One glutamate gives this site its character. It sits in a loop of the target, a ParB/Sulfiredoxin domain-containing protein from Actinomycetota (the sequence shown may be a single domain of it). Close by, a helical stretch supplies two arginines and a leucine, so a binder here meets both charges and a greasy patch. The binder is a nanobody, a single antibody domain that reaches its target mainly through three loops, CDR1, CDR2 and CDR3. A structure prediction model produced every structure and binding outcome described here; none was measured in a laboratory.

Target sequence: MVAMVDFMSLEEQVDKDFTVARRRAWLRGLVRRVWGKAGGGKLLAFQEMRRSLGASGGIARGRSTVELERIVGSDGKSDWFDERFMPLRGLSRERWKRIDRALRLGAELPPVSLYKLGDAYFVRDGHHRVSVARFHGAEWIDAEVTEFWSPRAPEAPAPAREHPTGAATALAL

Starting nanobody: EVQLVESGGGLVQTGDSLRLSCAASGSISNFAVTAWFRQAPGKQRELVARVRPGLPPLYADFAKVRFTISRDTAKQTVYLQMSSLRPEDTAVYYCAVISADYEYWGQGTQVTVSS

Predicted structure:
């Protein structure tokens, strides 16, 4: 008799995704502590960058598709996520899981809201959507962009190449 | 605030067919999916099938052959056609609209399949 194949429920898959996402953040934090790298591991704070660079008020640029690797910070909530937008303590696990469930069922993620300063982007709204998209290896995200100008615009950080990107996920159902 | 109303459940015999309906009382975002779930006594709620504009339907393995999900956009209604019903299909069937921003659930409709 052929054994019945057990199905992992949608909720089990979503729970596992969150656990894996949290583990990625924990492991990255451990590597930093063990090898003494200073200054890494945090999202850039948009308001501090804006002030230090003397950035002018933003111009709405409308909808565009943005590389996730260029999203390097946020306006608020920077303590909820590591530098790769993997979840830390303090974020709503239920909100993260709801978005992951929606994505796994084939719902589209609405555009996030980003501030652009130089080559870098900062999340104004949609932090959990960025986190879930990064977790699944997406390269691009839809965004509404507000661009700020500075005479000393920041250089975007180099992309990390330590993990596969663009891999097919369960989202390709 | 969208209300979902399921209908079409009832008591049927093994081998019978039923069509469940899920009517929405408001606009549903094109970003959202509409799905059927079921919950048998003592079991966790499980996905049966889902639809979204622009994607083929997705089915749970137990439903792939016997169940068909379809959408009538004009009526804002999603159907679940169930064929060759078995006693293990006995459950409360729930309609849901699921998106990144919200989840709406109906009250459920009972399906009971006798031998």

Residues are numbered sequentially along each chain, not by an antibody numbering scheme. The glutamate is the target's E108. In the starting model, the binder's R52 in CDR2 forms a salt bridge with it, and F31 in CDR1 makes a backbone-backbone hydrogen bond to it. The target's L105 is covered by the binder's V33, L47, R50 and I98. In CDR3, the binder's E103 pairs with the target's R101, and the backbone of A100 hydrogen-bonds to R98. This nanobody is the first template. Each candidate changes the current template, which is replaced only when a candidate is predicted to be better.

## Candidate 1: L55->F with S99->L

The mutations L55->F in CDR2 and S99->L in CDR3 are together predicted to be strongly deleterious. In the template, L55 packs against the target's G106, while S99 sits lightly beside R98, A102 and A107. With both changes, the model finds no reliable placement for the binder, so no new contacts can be read. Both replacements are bulkier, and crowding is a plausible cause, but this candidate cannot say which mutation matters more. The template stays as it was.

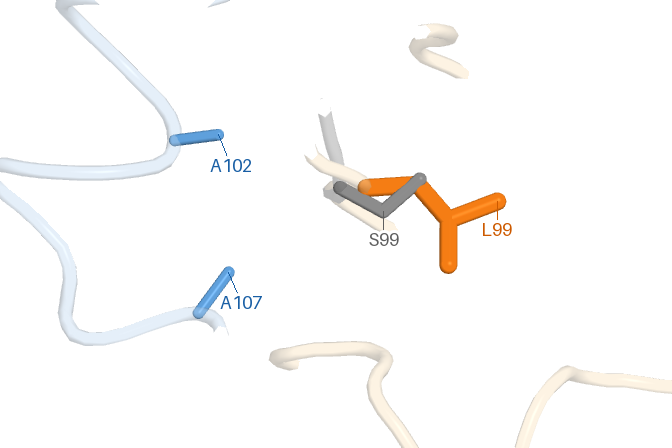
Close-up of S99->L, with the old side chain in gray, the new one in orange and the target's A102 and A107 in blue. Here and below, any dashes link polar atoms that lie close in one sampled model; only those that persist from model to model count as bonds in the text.

## Candidate 2: D101->G

The mutation D101->G, in CDR3, is strongly disfavored by the calculation. D101 touches the target's R98 and P110 only lightly, yet without its side chain the binder has no dependable predicted pose. Glycine removes a negative charge from the neighborhood of a positive arginine, which probably contributes to the loss. The template keeps D101.

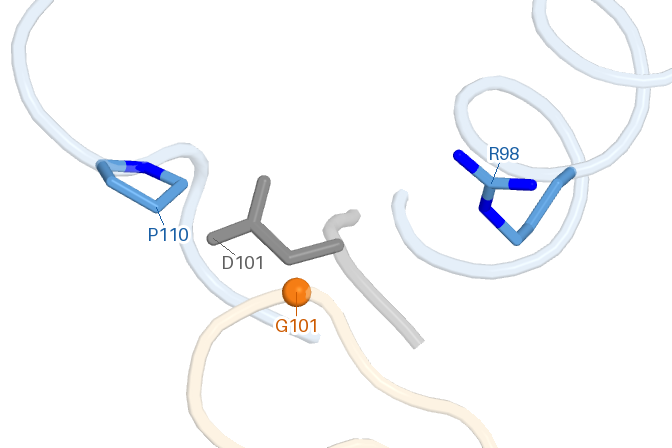
Close-up of D101->G near the target's R98 and P110, with the variant laid onto the earlier design's pose.

## Candidate 3: Y102->F

The mutation Y102->F, next along CDR3, is predicted to be neutral. It removes only the tyrosine's hydroxyl group. Y102 grazes the target's R98, and F102 does the same, which suggests that the hydroxyl does little here. Elsewhere, the binder's R52 no longer packs on A107, with no evident cost. The template keeps Y102.

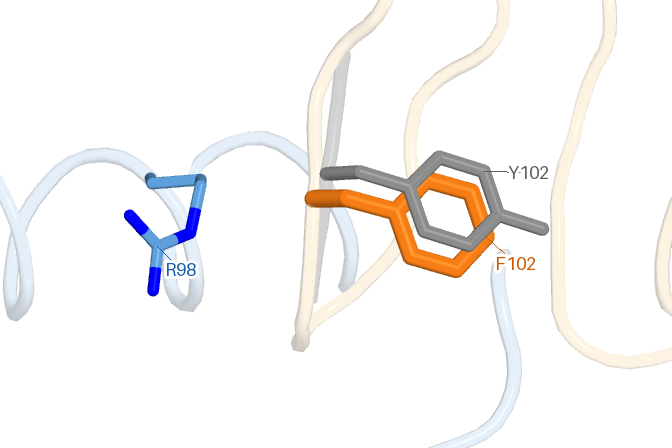
Close-up of Y102->F beside the target's R98.

## Candidate 4: D101->E

The mutation D101->E is expected to help. It keeps the negative charge and lengthens the side chain by one carbon. The listed contacts hardly register the change: E101, like D101, lies lightly against the target's R98 and P110, and R52 loses its packing on A107. A longer acidic side chain may suit the arginine better, but the contacts do not prove it. E101 is carried forward, and this candidate becomes the new template.

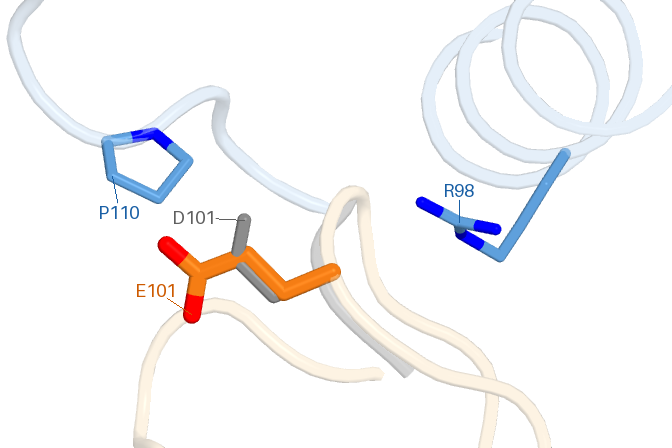
Close-up of D101->E near the target's R98 and P110.

## Candidate 5: R52->I with L55->T

The mutations R52->I and L55->T, both in CDR2, are together predicted to be severely damaging. In the template, the side chain of R52 hydrogen-bonds to the backbone of the target's G106 and forms the salt bridge with E108, while L55 rests lightly on G106. The new pair leaves the binder without a trustworthy pose. Isoleucine cannot carry the positive charge that pairs with E108, a likely factor, although the share due to L55->T remains unknown. The template is unchanged.

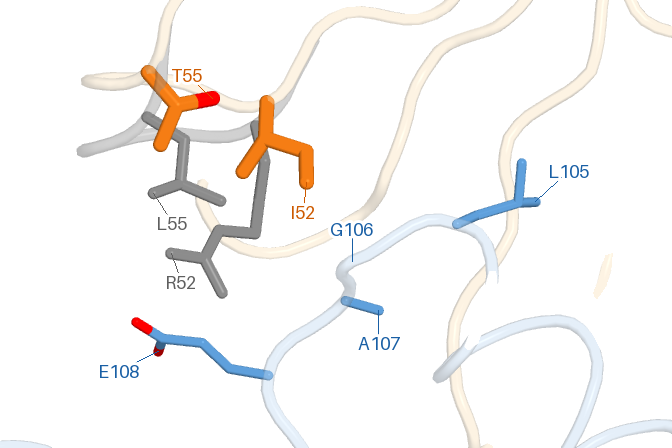
Close-up of R52->I and L55->T near the target's L105, G106, A107 and E108.

## Candidate 6: E101->S

With the mutation E101->S, predicted affinity decreases. Serine is small and uncharged; it still brushes the target's R98 but no longer reaches P110. The loss of negative charge beside R98 is a reasonable explanation, in keeping with the result for glycine at this position. E101 stays in the template.

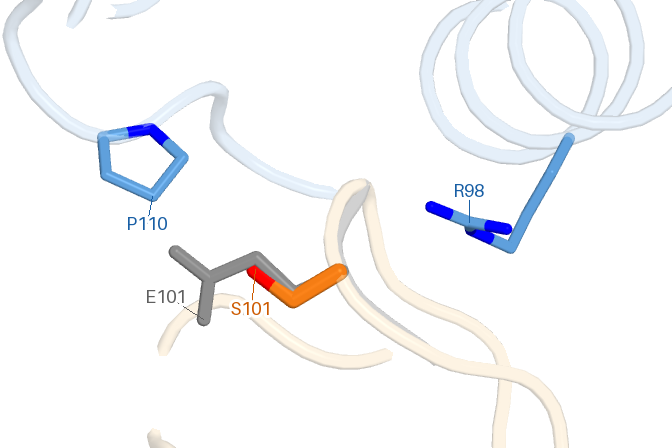
Close-up of E101->S near the target's R98 and P110.

## Candidate 7: S99->L

The mutation S99->L, now tried alone, is predicted to be highly deleterious. S99 makes only slight contact with the target's R98 and A102, but leucine in its place leaves no convincing placement of the binder. The larger side chain probably does not fit this close-packed spot. In this template, then, S99->L is enough to cause a large loss without any change at L55. S99 is retained.

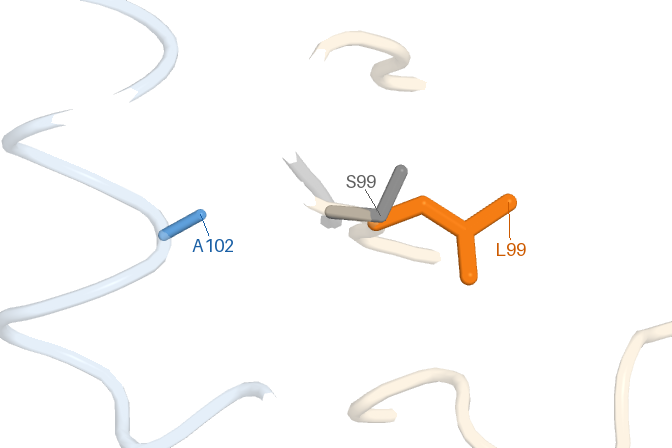
Close-up of S99->L beside the target's A102.

## Candidate 8: R52->K with S99->D

The mutations R52->K and S99->D are together strongly disfavored by the calculation. K52 still hydrogen-bonds to the backbone of the target's G106, but its salt bridge with E108 is gone, and D99 has no steady contact. F31 also gives up its backbone hydrogen bond with E108 and its packing on P110. New packing by Q44 on E11, A100 on P110 and E101 on I99 does not make up for this. Weaker engagement of E108 may explain the drop, but the two mutations cannot be separated here. The template keeps R52 and S99.

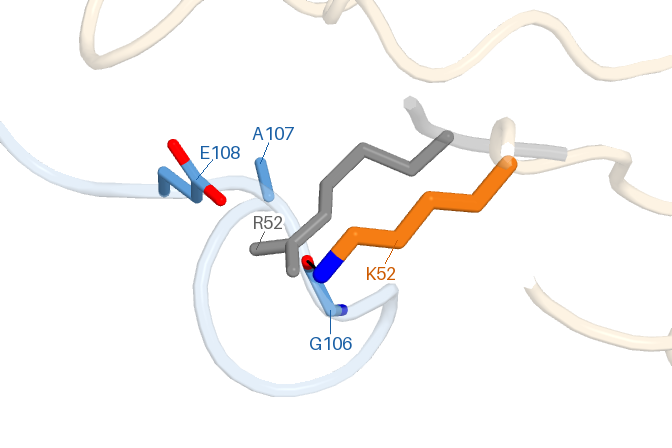
Close-up of R52->K near the target's G106, A107 and E108.

## Candidate 9: R50->Y with Y102->R

The mutations R50->Y in CDR2 and Y102->R in CDR3 are together expected to hurt. The side chain of R50 hydrogen-bonds to the backbone of the target's L105; Y50 only packs on that leucine. R102 touches R98 as lightly as Y102 did, but now brings positive charge toward positive charge, a possible source of strain. The whole pose shifts: R52 gains packing on L105, while F31 loses its hydrogen bond with E108 and its packing on P110, and Q44 loses a hydrogen bond to S9. Neither mutation can be blamed alone, and the template stands.

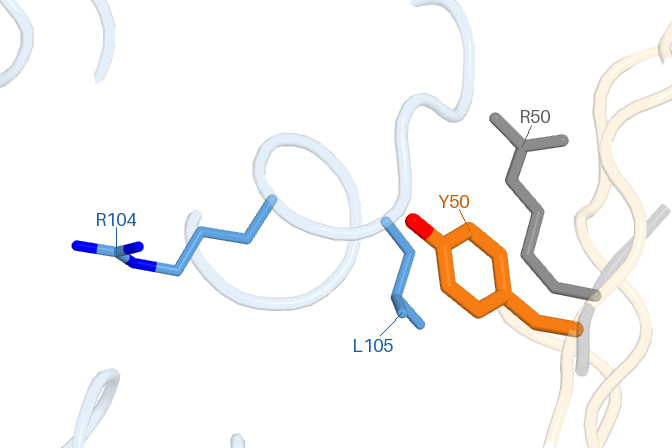
Close-up of R50->Y near the target's R104 and L105.

## Candidate 10: I98->P with E101->H

The mutations I98->P and E101->H, both in CDR3, are together predicted to be very damaging. I98 packs on the target's A102 and L105, and E101 lies near R98 and P110. With both replaced, no reliable pose remains. Proline restricts the backbone, which may disturb the loop, but the pairing leaves the effect of each mutation unresolved. I98 and E101 remain in the template.

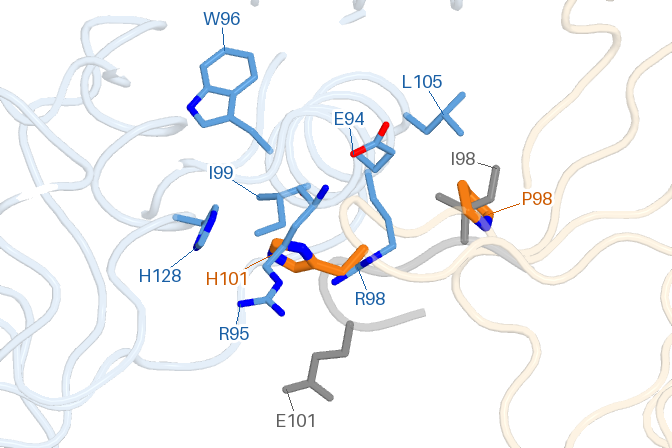
Close-up of I98->P and E101->H near the target's E94, R95, W96, R98, I99, L105 and H128, with the variant laid onto the earlier design's pose.

## Candidate 11: R52->F

The mutation R52->F is predicted to be severely deleterious. This time position 52 changes alone. Phenylalanine has size but no charge, so it cannot replace the salt bridge with the target's E108, and the model again offers no dependable pose. The missing positive charge is the likeliest reason. R52 stays.

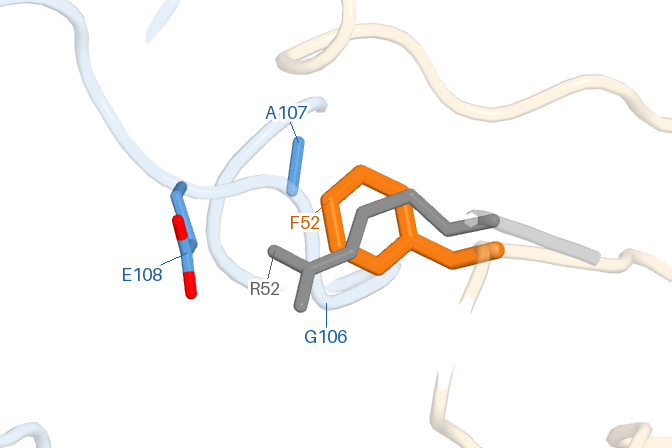
Close-up of R52->F near the target's G106, A107 and E108.

## Candidate 12: F31->K

The mutation F31->K, in CDR1, is predicted to be tolerated, with affinity essentially unchanged. K31 keeps the backbone hydrogen bond with the target's E108 and packs on it, but loses contact with P110 and lies close to R63, which is also positive. L55 gains packing on G106, while Q44 loses hydrogen bonds to S9 and E12, and A100 loses its packing on I99. Attraction to E108 and repulsion from R63 may roughly cancel. With no predicted gain, the template keeps F31.

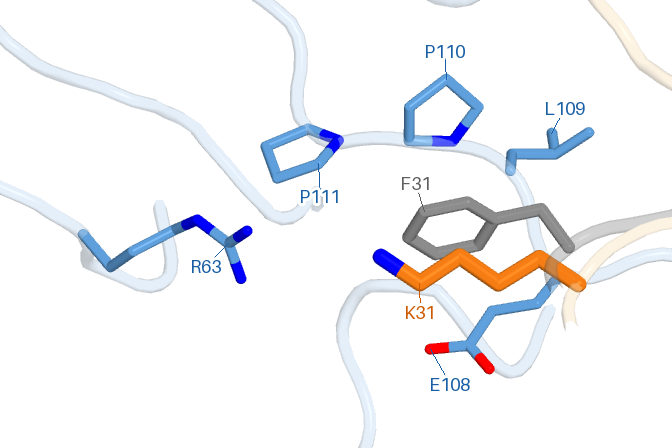
Close-up of F31->K near the target's R63, E108, L109, P110 and P111.

## Candidate 13: F31->M

The mutation F31->M is predicted to be advantageous. M31 preserves everything F31 did: the backbone hydrogen bond with the target's E108 and the packing on E108 and P110. The one listed loss is A100's packing on I99. The contacts therefore do not explain the gain, though methionine is clearly compatible with this partly greasy surface. M31 is carried forward in a new template.

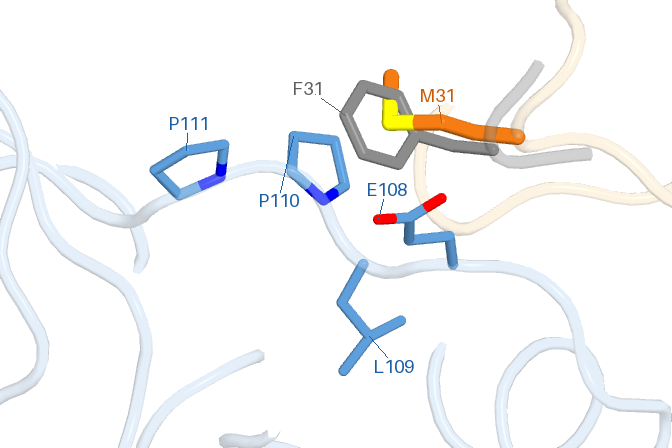
Close-up of F31->M near the target's E108, L109, P110 and P111.

## Candidate 14: T34->E with R52->K

With the mutations T34->E in CDR1 and R52->K in CDR2, predicted affinity increases. Position 34 has no steady target contact before or after. K52 gives up the hydrogen bond to the backbone of the target's G106 but packs on G106 and E108 and, unlike in the earlier pairing with S99->D, keeps the salt bridge with E108. A100 regains its packing on I99. Lysine still supplies the needed positive charge, but the gain belongs to the pair. Both mutations enter the new template.

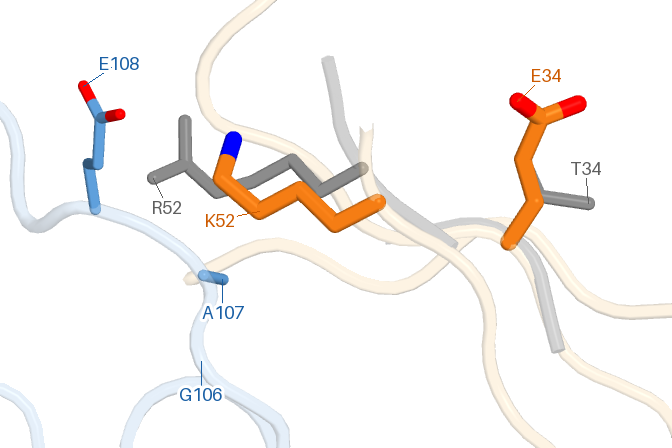
Close-up of R52->K and T34->E near the target's G106, A107 and E108.

## Candidate 15: E103->Q

The mutation E103->Q, in CDR3, is disfavored by the calculation. Glutamine is nearly the same size as glutamate but uncharged. Q103 hydrogen-bonds to R101 and to the backbone of R98 on the target, yet the salt bridge with R101 disappears, as does A100's backbone hydrogen bond to R98. The added hydrogen bonds apparently do not repay the lost charge pairing. E103 stays.

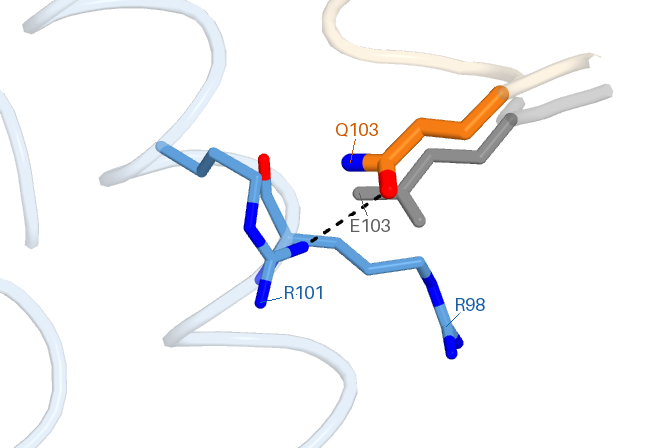
Close-up of E103->Q near the target's R98 and R101.

## Candidate 16: K52->R

The mutation K52->R is expected to hurt. It restores arginine while E34 remains. R52 recovers the hydrogen bond to the backbone of the target's G106 and keeps the salt bridge with E108, but packing on G106 is lost, both its own and that of V33. The looser fit around G106 may outweigh the extra hydrogen bond. In this template, lysine is the preferred residue, and K52 stays.

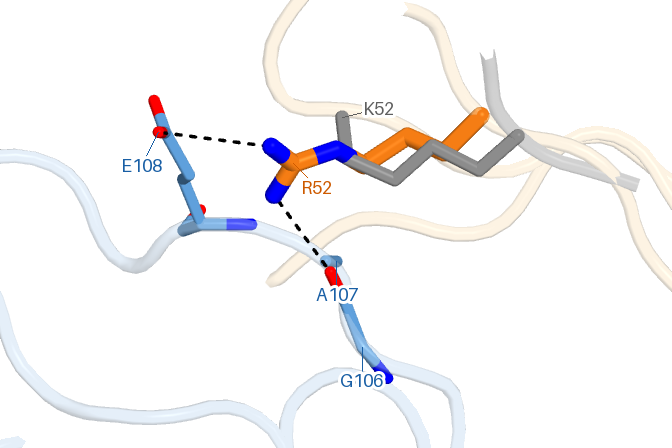
Close-up of K52->R near the target's G106, A107 and E108.

## Candidate 17: A100->L

The mutation A100->L, in CDR3, is predicted to be severely damaging. L100 touches more of the target than A100 does, packing on I99, A102, A107, L109 and R129. However, the backbone hydrogen bond to R98 is lost, along with K52's packing on G106 and E101's on P110. The bulkier side chain may push apart contacts that depend on a close approach. The template keeps A100.

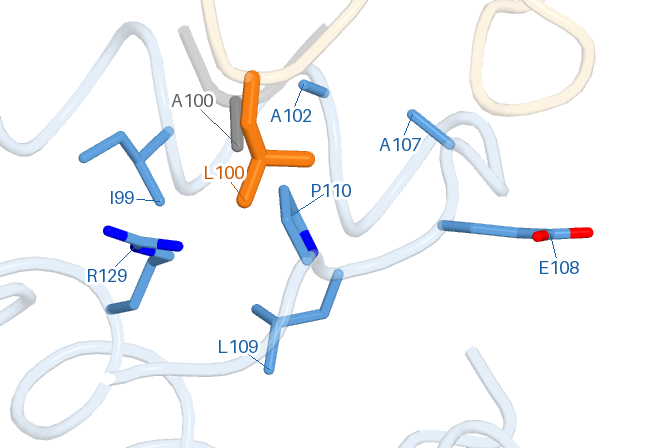
Close-up of A100->L near the target's I99, A102, A107, E108, L109, P110 and R129.

## The final design

The last template, from the candidate pairing T34->E with R52->K, is the best overall. It differs from the starting nanobody by F31->M, T34->E, R52->K and D101->E, and is predicted to bind far better.

Final nanobody: EVQLVESGGGLVQTGDSLRLSCAASGSISNMAVEAWFRQAPGKQRELVARVKPGLPPLYADFAKVRFTISRDTAKQTVYLQMSSLRPEDTAVYYCAVISAEYEYWGQGTQVTVSS

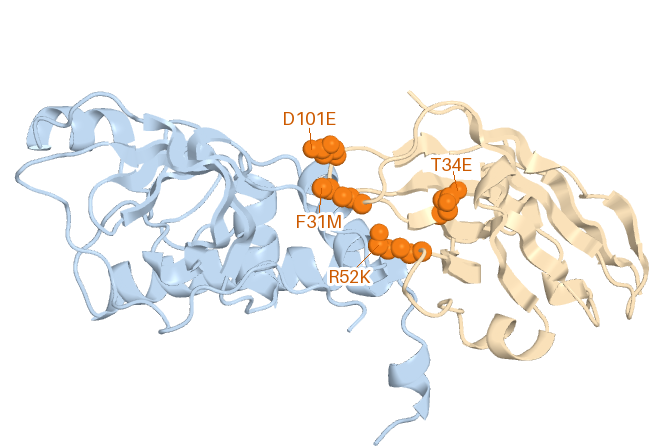
The whole final complex, with the target in pale blue, the binder in pale orange and the side chains that differ from the start shown as orange spheres.

## What this target wants from a binder

The predictions favor a positive side chain at binder position 52, facing the target's E108. Isoleucine, tried with a second mutation, and phenylalanine, tried alone, both fare very badly. Lysine is preferred to arginine once E34 and M31 are present, but its poor showing beside S99->D warns that context matters.

CDR3 needs the opposite charge. Glutamate at 101 suits the surroundings of R98 better than aspartate or serine, and glycine is strongly disfavored. Glutamate at 103 pairs with R101, and neutral glutamine is a poorer substitute.

Small residues are favored at 99 and 100, where leucine is predicted to be very damaging even when it adds contacts. At 31, methionine is preferred to phenylalanine, and lysine is no better than phenylalanine.

Around L105, the final model relies on V33, L47 and I98 for greasy packing and on R50 for a hydrogen bond to the leucine's backbone. Keeping them is sensible, but the evidence is thinner: R50 and I98 were changed only alongside other residues, and V33 and L47 were never changed. The effects of L55 and E34 are likewise not isolated.

The things to avoid are uncharged side chains at 52, 101 or 103, and bulk at 99 or 100. A longer list of contacts is not, by itself, a sign of a better predicted binder.